The target was the phosphocarrier protein HPr from Archaea, a member of a family of small proteins that relay phosphoryl groups. The binding site combined helical residues R16, A19, V22, D23, M49, L50, G51 and T53 with loop residues A15, V44, A45, D47 and S48, a largely nonpolar surface with acidic side chains alongside.

Target sequence: MERTVTVVPEDGLHARPAATFVDAASNFDAEITVEAVDGSRPPVAADSMLGVTGLGVHGGDEVTLTAEGPDAETALDALENVLSTPAGESDAA

The starting design was a helical minibinder of 85 residues: SRERRERLGKIFAKLYALEIKYREARKAKDKKKAKETIDKIKKVMASDKELRSFAEKLEKKLKENPGKEDKVLKQVLKDLVLAMF

The two are predicted to dock like this:
Amino acid sequence: MERTVTVVPEDGLHARPAATFVDAASNFDAEITVEAVDGSRPPVAADSMLGVTGLGVHGGDEVTLTAEGPDAETALDALENVLSTPAGESDAA
Amino acid sequence: SRERRERLGKIFAKLYALEIKYREARKAKDKKKAKETIDKIKKVMASDKELRSFAEKLEKKLKENPGKEDKVLKQVLKDLVLAMF
């Protein structure tokens, strides 16, 4: 099961946004991978902090999430929400 | 700070390659290779002054949590990356 998502947080998948993403991915039984749409790097495990931060994904970039397992759809929904949610600083506009 | 970022980048690349090997060994249920890879991860962490304490943390947590090596490794690597940012 695949889903392409635009990374909304301005800093992309670094430091705190990456830790939030990795923690969310770790809550599911599905095997989840993430890959930058530009195809320059192989897919990485969504629950690997080294892998996720190593993708070099910035705000506005697209990623493809792939999940396999009993909770795959729920996992993709949760991770899409994480990637599509701006930091709390952007909720005023 | 650029020199530190470049040093950590090289170390992170080594650690990621070893994490991949660990995950492959776990998927293959190769307990011997999984253990050897954990030992290599500890050695890479110990080779750097800033990361040395994480090698000690990994060893301690593995001893305290037998049978949970996958979860322990993931948590220690996450803590390591966060601490370096």

From the binder's first helix, F12 and Y16 rested on target L50, E19 hydrogen-bonded to target S48, and R23 formed a salt bridge with target D47. From its fourth helix, K74 and K78 paired with target D47 and D23, while L77, V81 and L82 between them covered target A15, A19, M49 and L50.

All structures and changes in binding described here were computed, not measured. Each variant was made from, and compared with, the working design, the best one up to that point.

## Variant 1

With F12D/E19T/F85S, binding was predicted to deteriorate relative to the starting design. Aspartate barely reached target L50, where phenylalanine had packed, threonine lost the hydrogen bond to target S48, and serine gave up the contact with target A15. The shorter side chains probably left too little of the site covered, and the starting design was retained.

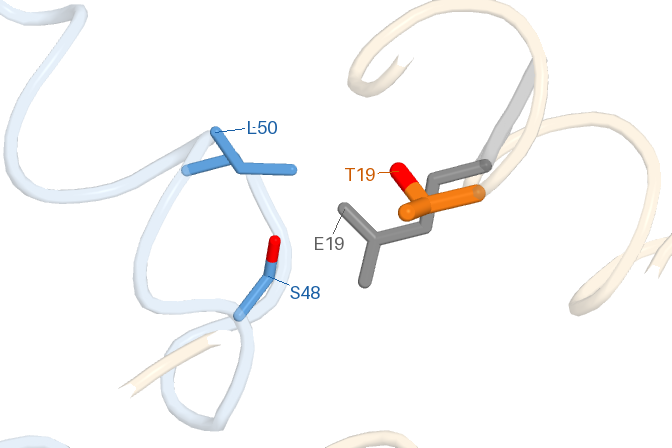
E19T beside target S48 and L50, with the old side chain gray, the new one orange and target residues blue. These views use one predicted model apiece and draw its polar contacts as dashes; only those that persist from model to model count as bonds in the text.

## Variant 2

The computed verdict on F12Y/D70K was improved binding. Tyrosine kept the packing on target L50 and added hydrogen bonds to the backbone of target L50 and G54. Binder E19 and V81 also gained contacts with target L50 and T53, respectively. Position 70 made no steady contact, although a positive charge might have suited the acidic site. Either mutation could have helped, and both entered the working design.

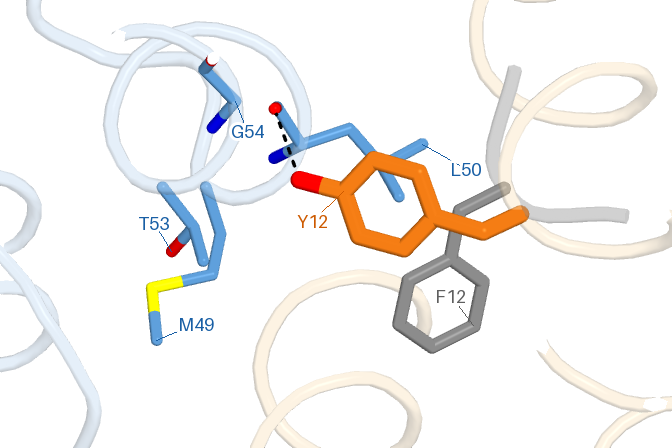
F12Y with target M49, L50, T53 and G54.

## Variant 3

The Y12L/R23Q/L82F variant was expected to bind far less avidly than the working design. Leucine still touched target L50 but had no hydroxyl for the backbone hydrogen bonds, and neutral glutamine lost the salt bridge to target D47. Phenylalanine at 82 kept leucine's partners, so the polar losses offered the more visible explanation. The variant was dropped.

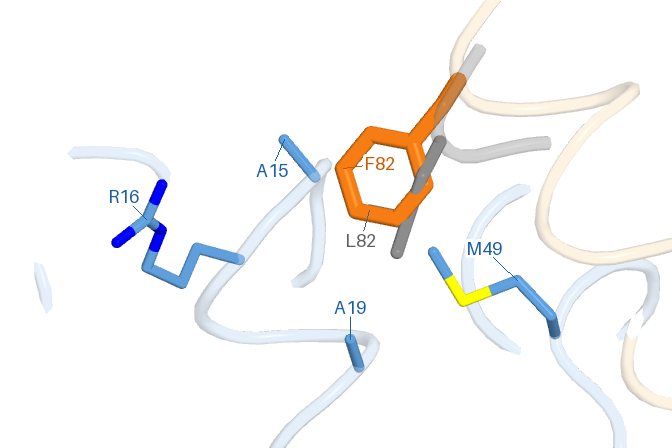
L82F with target A15, R16, A19 and M49.

## Variant 4

Following E19K/K74R/L82R, the target was predicted to be bound far more weakly, and the mutations were discarded. No reliable arrangement of the complex emerged, so new contacts could not be read. Reversing the charge of the partner of target S48 and placing arginine on nonpolar target A15, A19 and M49 were both plausible causes.

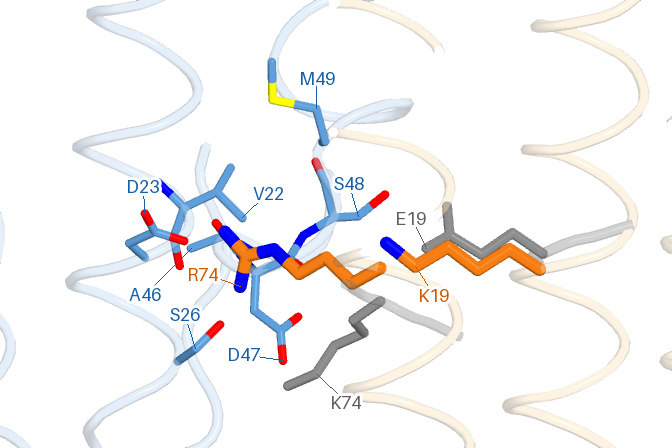
E19K/K74R laid onto the earlier design's pose, near target D23, D47 and S48.

## Variant 5

Given R23M/L77F/K78E, the binder was expected to hold the target much less well. Methionine touched target D47 without pairing with its charge, and glutamate lost the salt bridge to target D23, which it might have repelled. Binder K74 also lost its salt bridge. Phenylalanine reached target M49 as well as L50, and binder E19 gained backbone hydrogen bonds, but these evidently did not compensate. The working design stood.

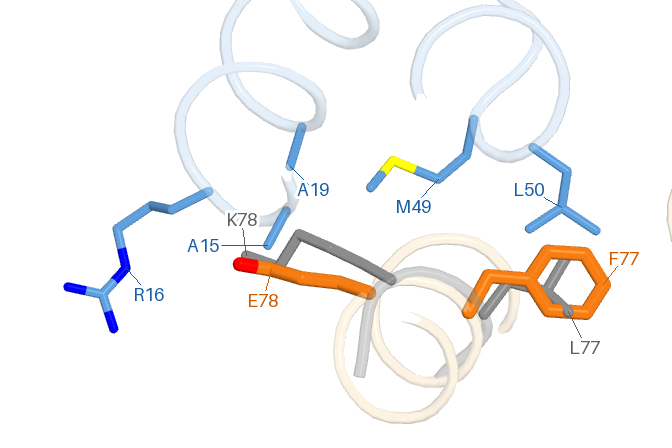
K78E/L77F near target A19, M49 and L50, with the old binder laid onto the new pose.

## Variant 6

Within the binder, E19D/V81I sharply decreased predicted affinity and was not kept. Aspartate preserved the hydrogen bond to target S48, and isoleucine stayed on target M49 and L50 while losing T53. New contacts even appeared elsewhere, so the contacts did not explain so large a decline.

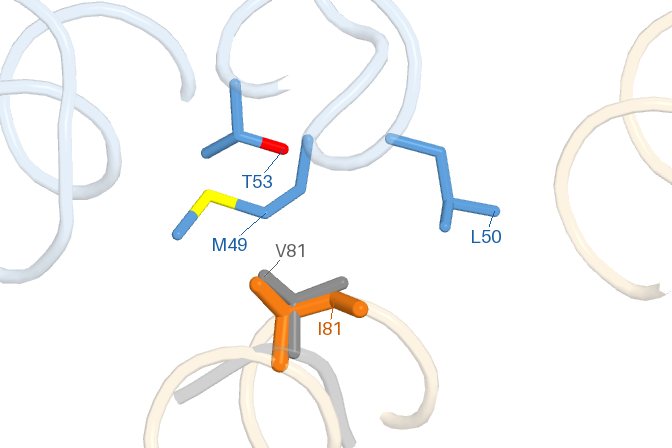
V81I with target M49, L50 and T53.

## Variant 7

With A55G/L62T/F85S, modelled binding improved, and this became the working design. Positions 55 and 62, in the third helix, made no steady target contact. At the terminus, phenylalanine had only grazed target T53, and serine only grazed target A15. The contacts did not account for the gain. Binder Y12 actually lost its backbone hydrogen bonds, suggesting that they were dispensable.

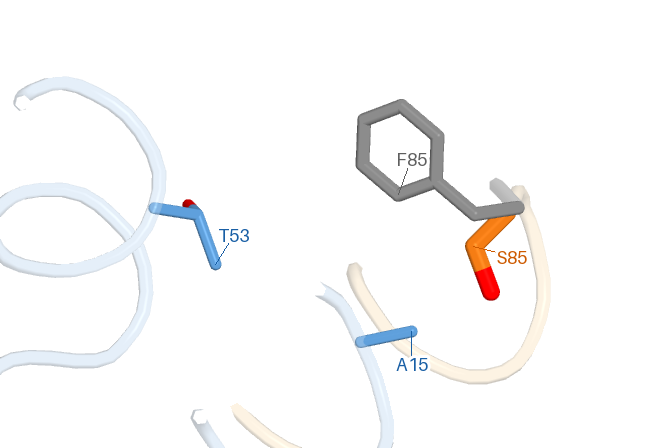
F85S with target A15 and T53.

## Variant 8

For R5M/E59K/K74L, the predicted verdict was stronger binding, and all three mutations were carried forward. Leucine lay against target D47 without lysine's salt bridge, while binder R23 kept its own bridge to that residue. Binder K78 gained target V22, and L82 lost target M49. One charged partner apparently sufficed for target D47, though the mutations at 5 and 59, away from the interface, might have contributed.

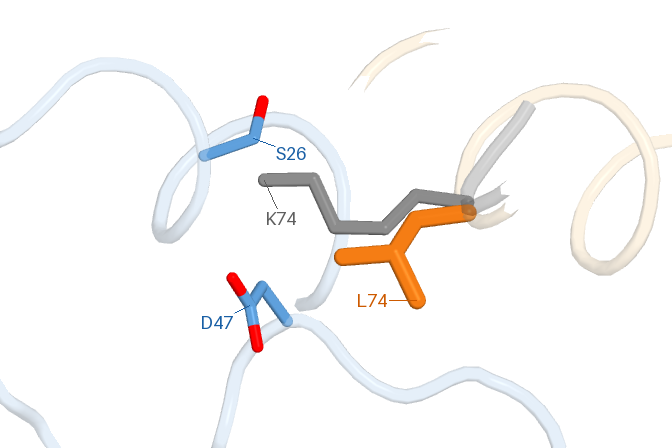
K74L with target S26 and D47.

## Variant 9

The E19D/K70E/L74F variant was predicted to bind less avidly than the working design and was set aside. Aspartate again held target S48, but phenylalanine scarcely met target D47, and position 70 lost its faint contact there. Weaker packing and added negative charge near that aspartate may have outweighed new contacts from binder R23.

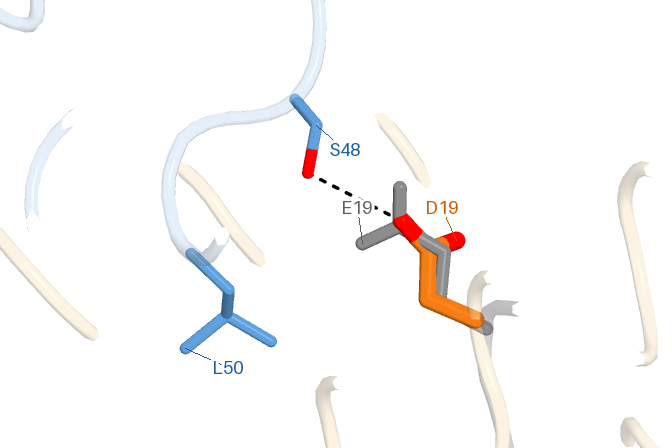
E19D with target S48 and L50.

## Variant 10

After E19R/R23T/V81L, predicted binding was far poorer, and the working design was unchanged. The binder could not be placed with confidence. The variant had replaced the polar partners of target S48 and D47 together, while enlarging the side chain over target M49 and L50, and any of these could have disturbed the fit.

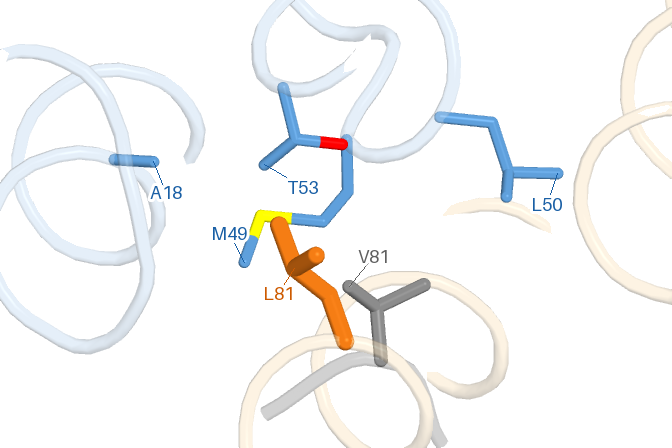
V81L laid onto the earlier design's pose, with target A18, M49, L50 and T53.

## Variant 11

A binder given L15A/R23H/L82M was expected to bind much worse, and the variant was rejected. Position 15 remained marginal to target L50. Histidine, shorter than arginine and mostly neutral, touched target D47 without a salt bridge, and methionine lost target A19. Binder K70 took up a bridge to target D47, but L74, K78 and V81 each lost packing, suggesting a looser fourth helix.

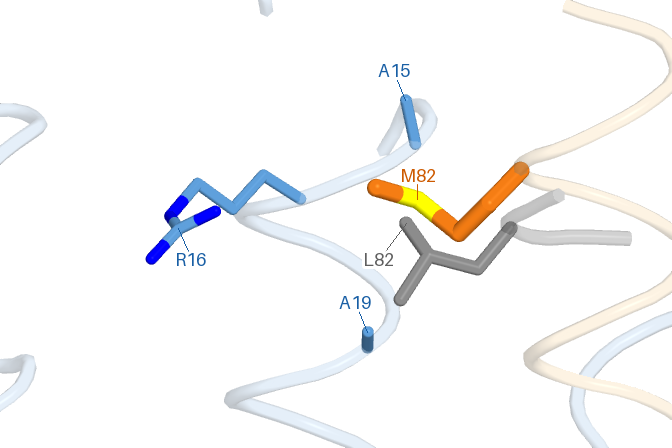
L82M with target A15, R16 and A19.

## Variant 12

The L74R/L77W/K78M change greatly lowered the binder's computed affinity and was not adopted. Arginine spread over target V22, S26 and D47 without forming a salt bridge, and methionine could not preserve the one to target D23. Tryptophan stayed on target L50, but binder V81 lost that contact, perhaps displaced by the bulky ring.

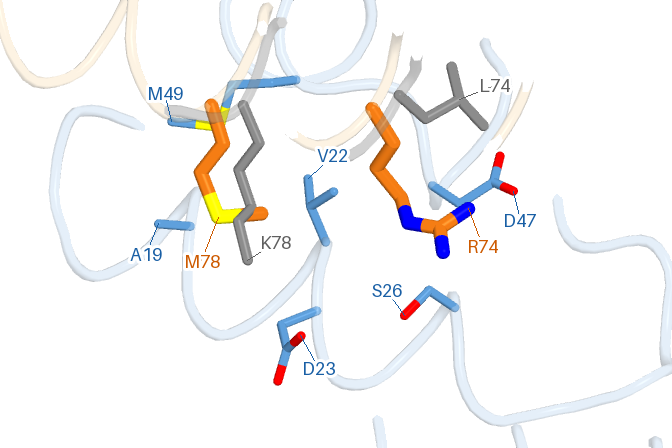
K78M/L74R with target A19, V22, D23, S26, D47 and M49.

## Variant 13

With Y12E/S85Y, binding was predicted to weaken, leaving the working design in place. The new residues kept their respective partners, target L50 and A15, and contacts elsewhere shifted little. A carboxylate was probably a poorer neighbor for leucine than an aromatic ring, although the terminal tyrosine could also have carried a cost.

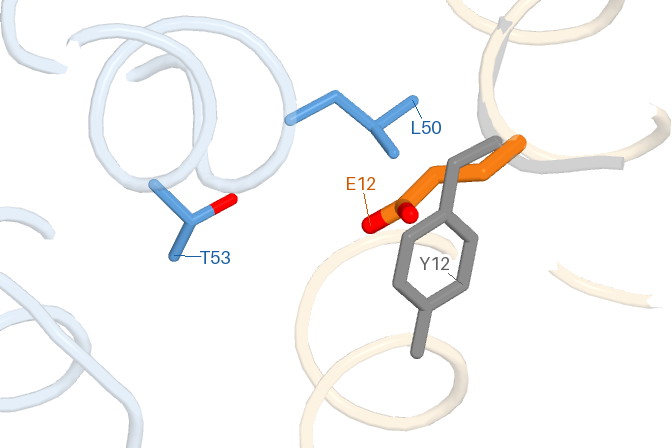
Y12E with target L50 and T53.

## Variant 14

The computed verdict on L74Y/K78R/S85T was greatly reduced binding, and it went no further. Tyrosine remained on target D47 and threonine on target A15. Arginine preserved the salt bridge to target D23 but lost V22. These modest differences did not explain the size of the drop.

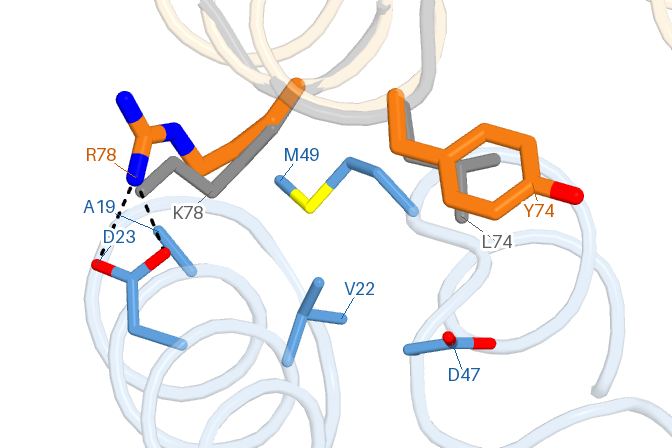
K78R/L74Y with target A19, V22, D23, D47 and M49.

## Variant 15

The E19W/S85L variant was expected to bind far less tightly than the working design and was discarded. It yielded no dependable model of the complex. Tryptophan replaced the carboxylate that had bonded to target S48 with a large ring, a likelier disruption than leucine at the terminus, though the two were not separated.

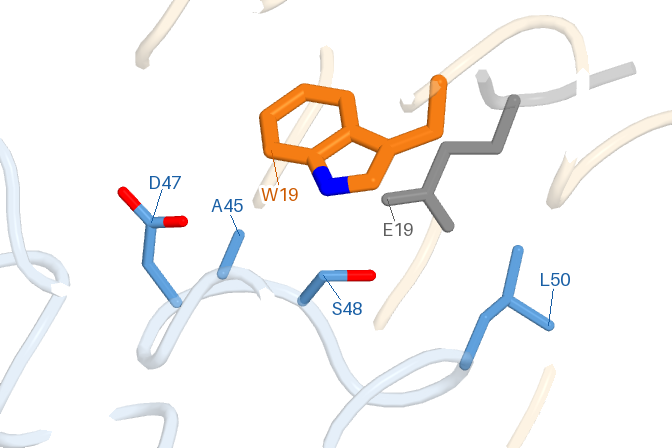
E19W with target A45, D47, S48 and L50.

## Variant 16

Following Y12F/V81A/L82F, the target was predicted to be held less well, and the working design remained. Phenylalanine at 12 still packed on target L50, but alanine no longer reached it. Phenylalanine at 82 lost target A19, and binder L74 left target D47. Thinner packing along the fourth helix was a reasonable explanation.

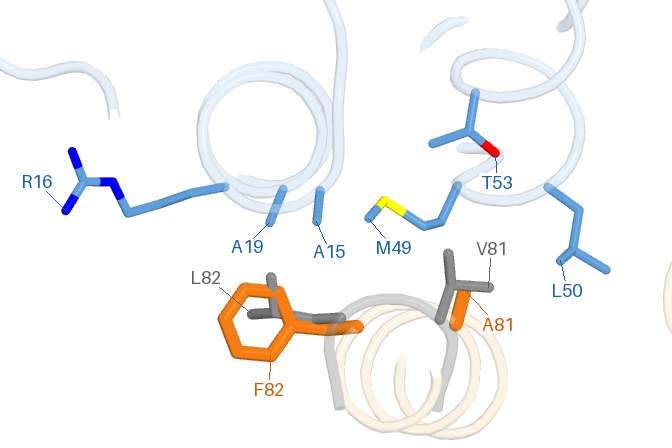
L82F/V81A with target A15, R16, A19, M49, L50 and T53.

## Variant 17

Given L15V/L74F/K78I, the binder was predicted to bind worse, so these mutations were not retained. Valine made firmer contact with target L50, and phenylalanine stayed on target D47. Isoleucine kept target V22 and M49 but lost A19 and the salt bridge to D23, plausibly the greater cost.

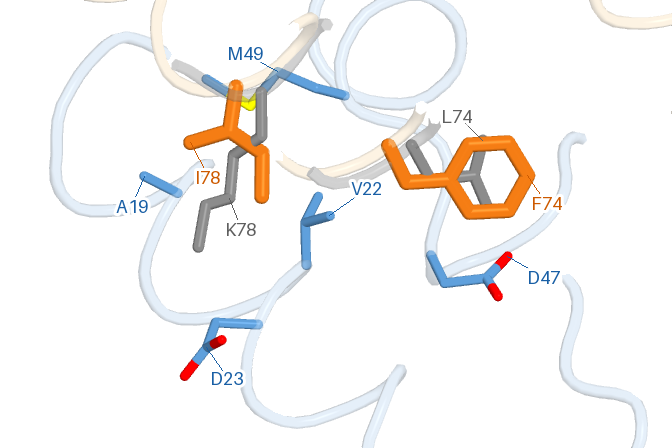
K78I/L74F with target A19, V22, D23, D47 and M49.

## Variant 18

In the binder, L74A/L77P/V81A steeply decreased predicted affinity and was abandoned. The modelled position of the binder was too uncertain to interpret. The alanines shortened side chains that had met target D47, M49 and L50, and proline, which cannot donate a backbone hydrogen bond, probably distorted the fourth helix.

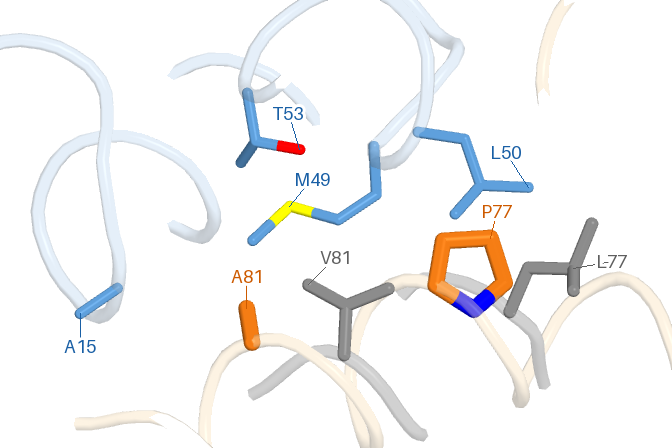
V81A/L77P with target A15, M49, L50 and T53.

## Variant 19

With E19Q/V81T/L82V, computed binding deteriorated severely, and the variant was dropped. No well-defined complex was obtained. Glutamine removed the charge beside target S48, threonine brought a hydroxyl to nonpolar target M49 and L50, and valine shortened the reach toward target A15, R16 and A19. Their separate effects remained unknown.

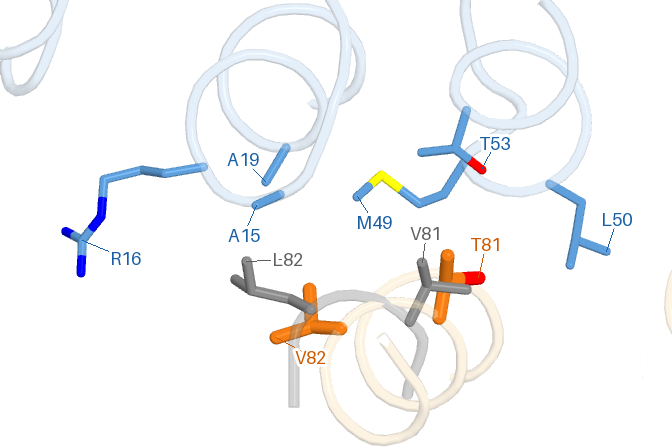
V81T/L82V with target A15, R16, A19, M49, L50 and T53.

## The final design

The best design overall was variant 8, carrying R5M/F12Y/A55G/E59K/L62T/D70K/K74L/F85S. Its interface was modelled with confidence, and it was predicted to bind far better than the starting design.

Final sequence: SRERMERLGKIYAKLYALEIKYREARKAKDKKKAKETIDKIKKVMASDKELRSFGEKLKKKTKENPGKEKKVLLQVLKDLVLAMS

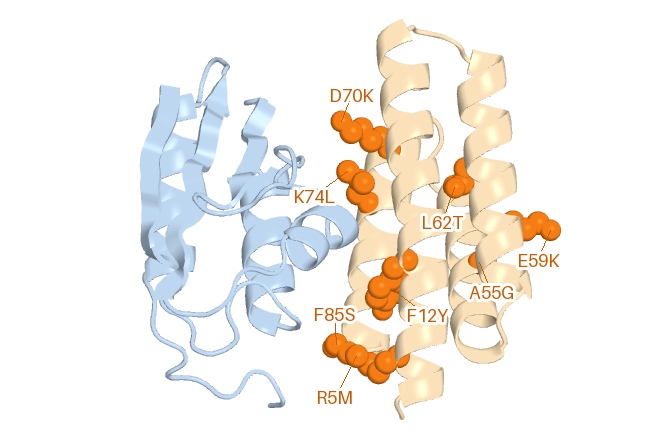
The final complex, with the target pale blue, the binder pale orange and side chains differing from the start as orange spheres.

The predictions favored a nonpolar center. Binder Y12, Y16, L77 and V81 gathered on target L50, with V81 also meeting M49, while binder L82 covered target A15, R16 and A19. Aromatic rings served at 12 and 16, although 16 was never varied, and medium-sized aliphatic side chains at 77, 81 and 82.

Around this center, the predictions favored glutamate at binder 19 for target S48, arginine at 23 for target D47, and lysine at 78, which paired with target D23 while packing on A19, V22 and M49. Leucine sufficed at binder 74, and a small serine at 85.

They disfavored acidic residues at binder 12 or 78, aromatic rings at 74, proline in the fourth helix, and resized or polar side chains in the center. Every variant that altered binder 19, 23, 77, 78, 81 or 82 was predicted to bind worse, even with conservative substitutions. Because mutations always came in groups, these preferences remained inferences about the individual positions.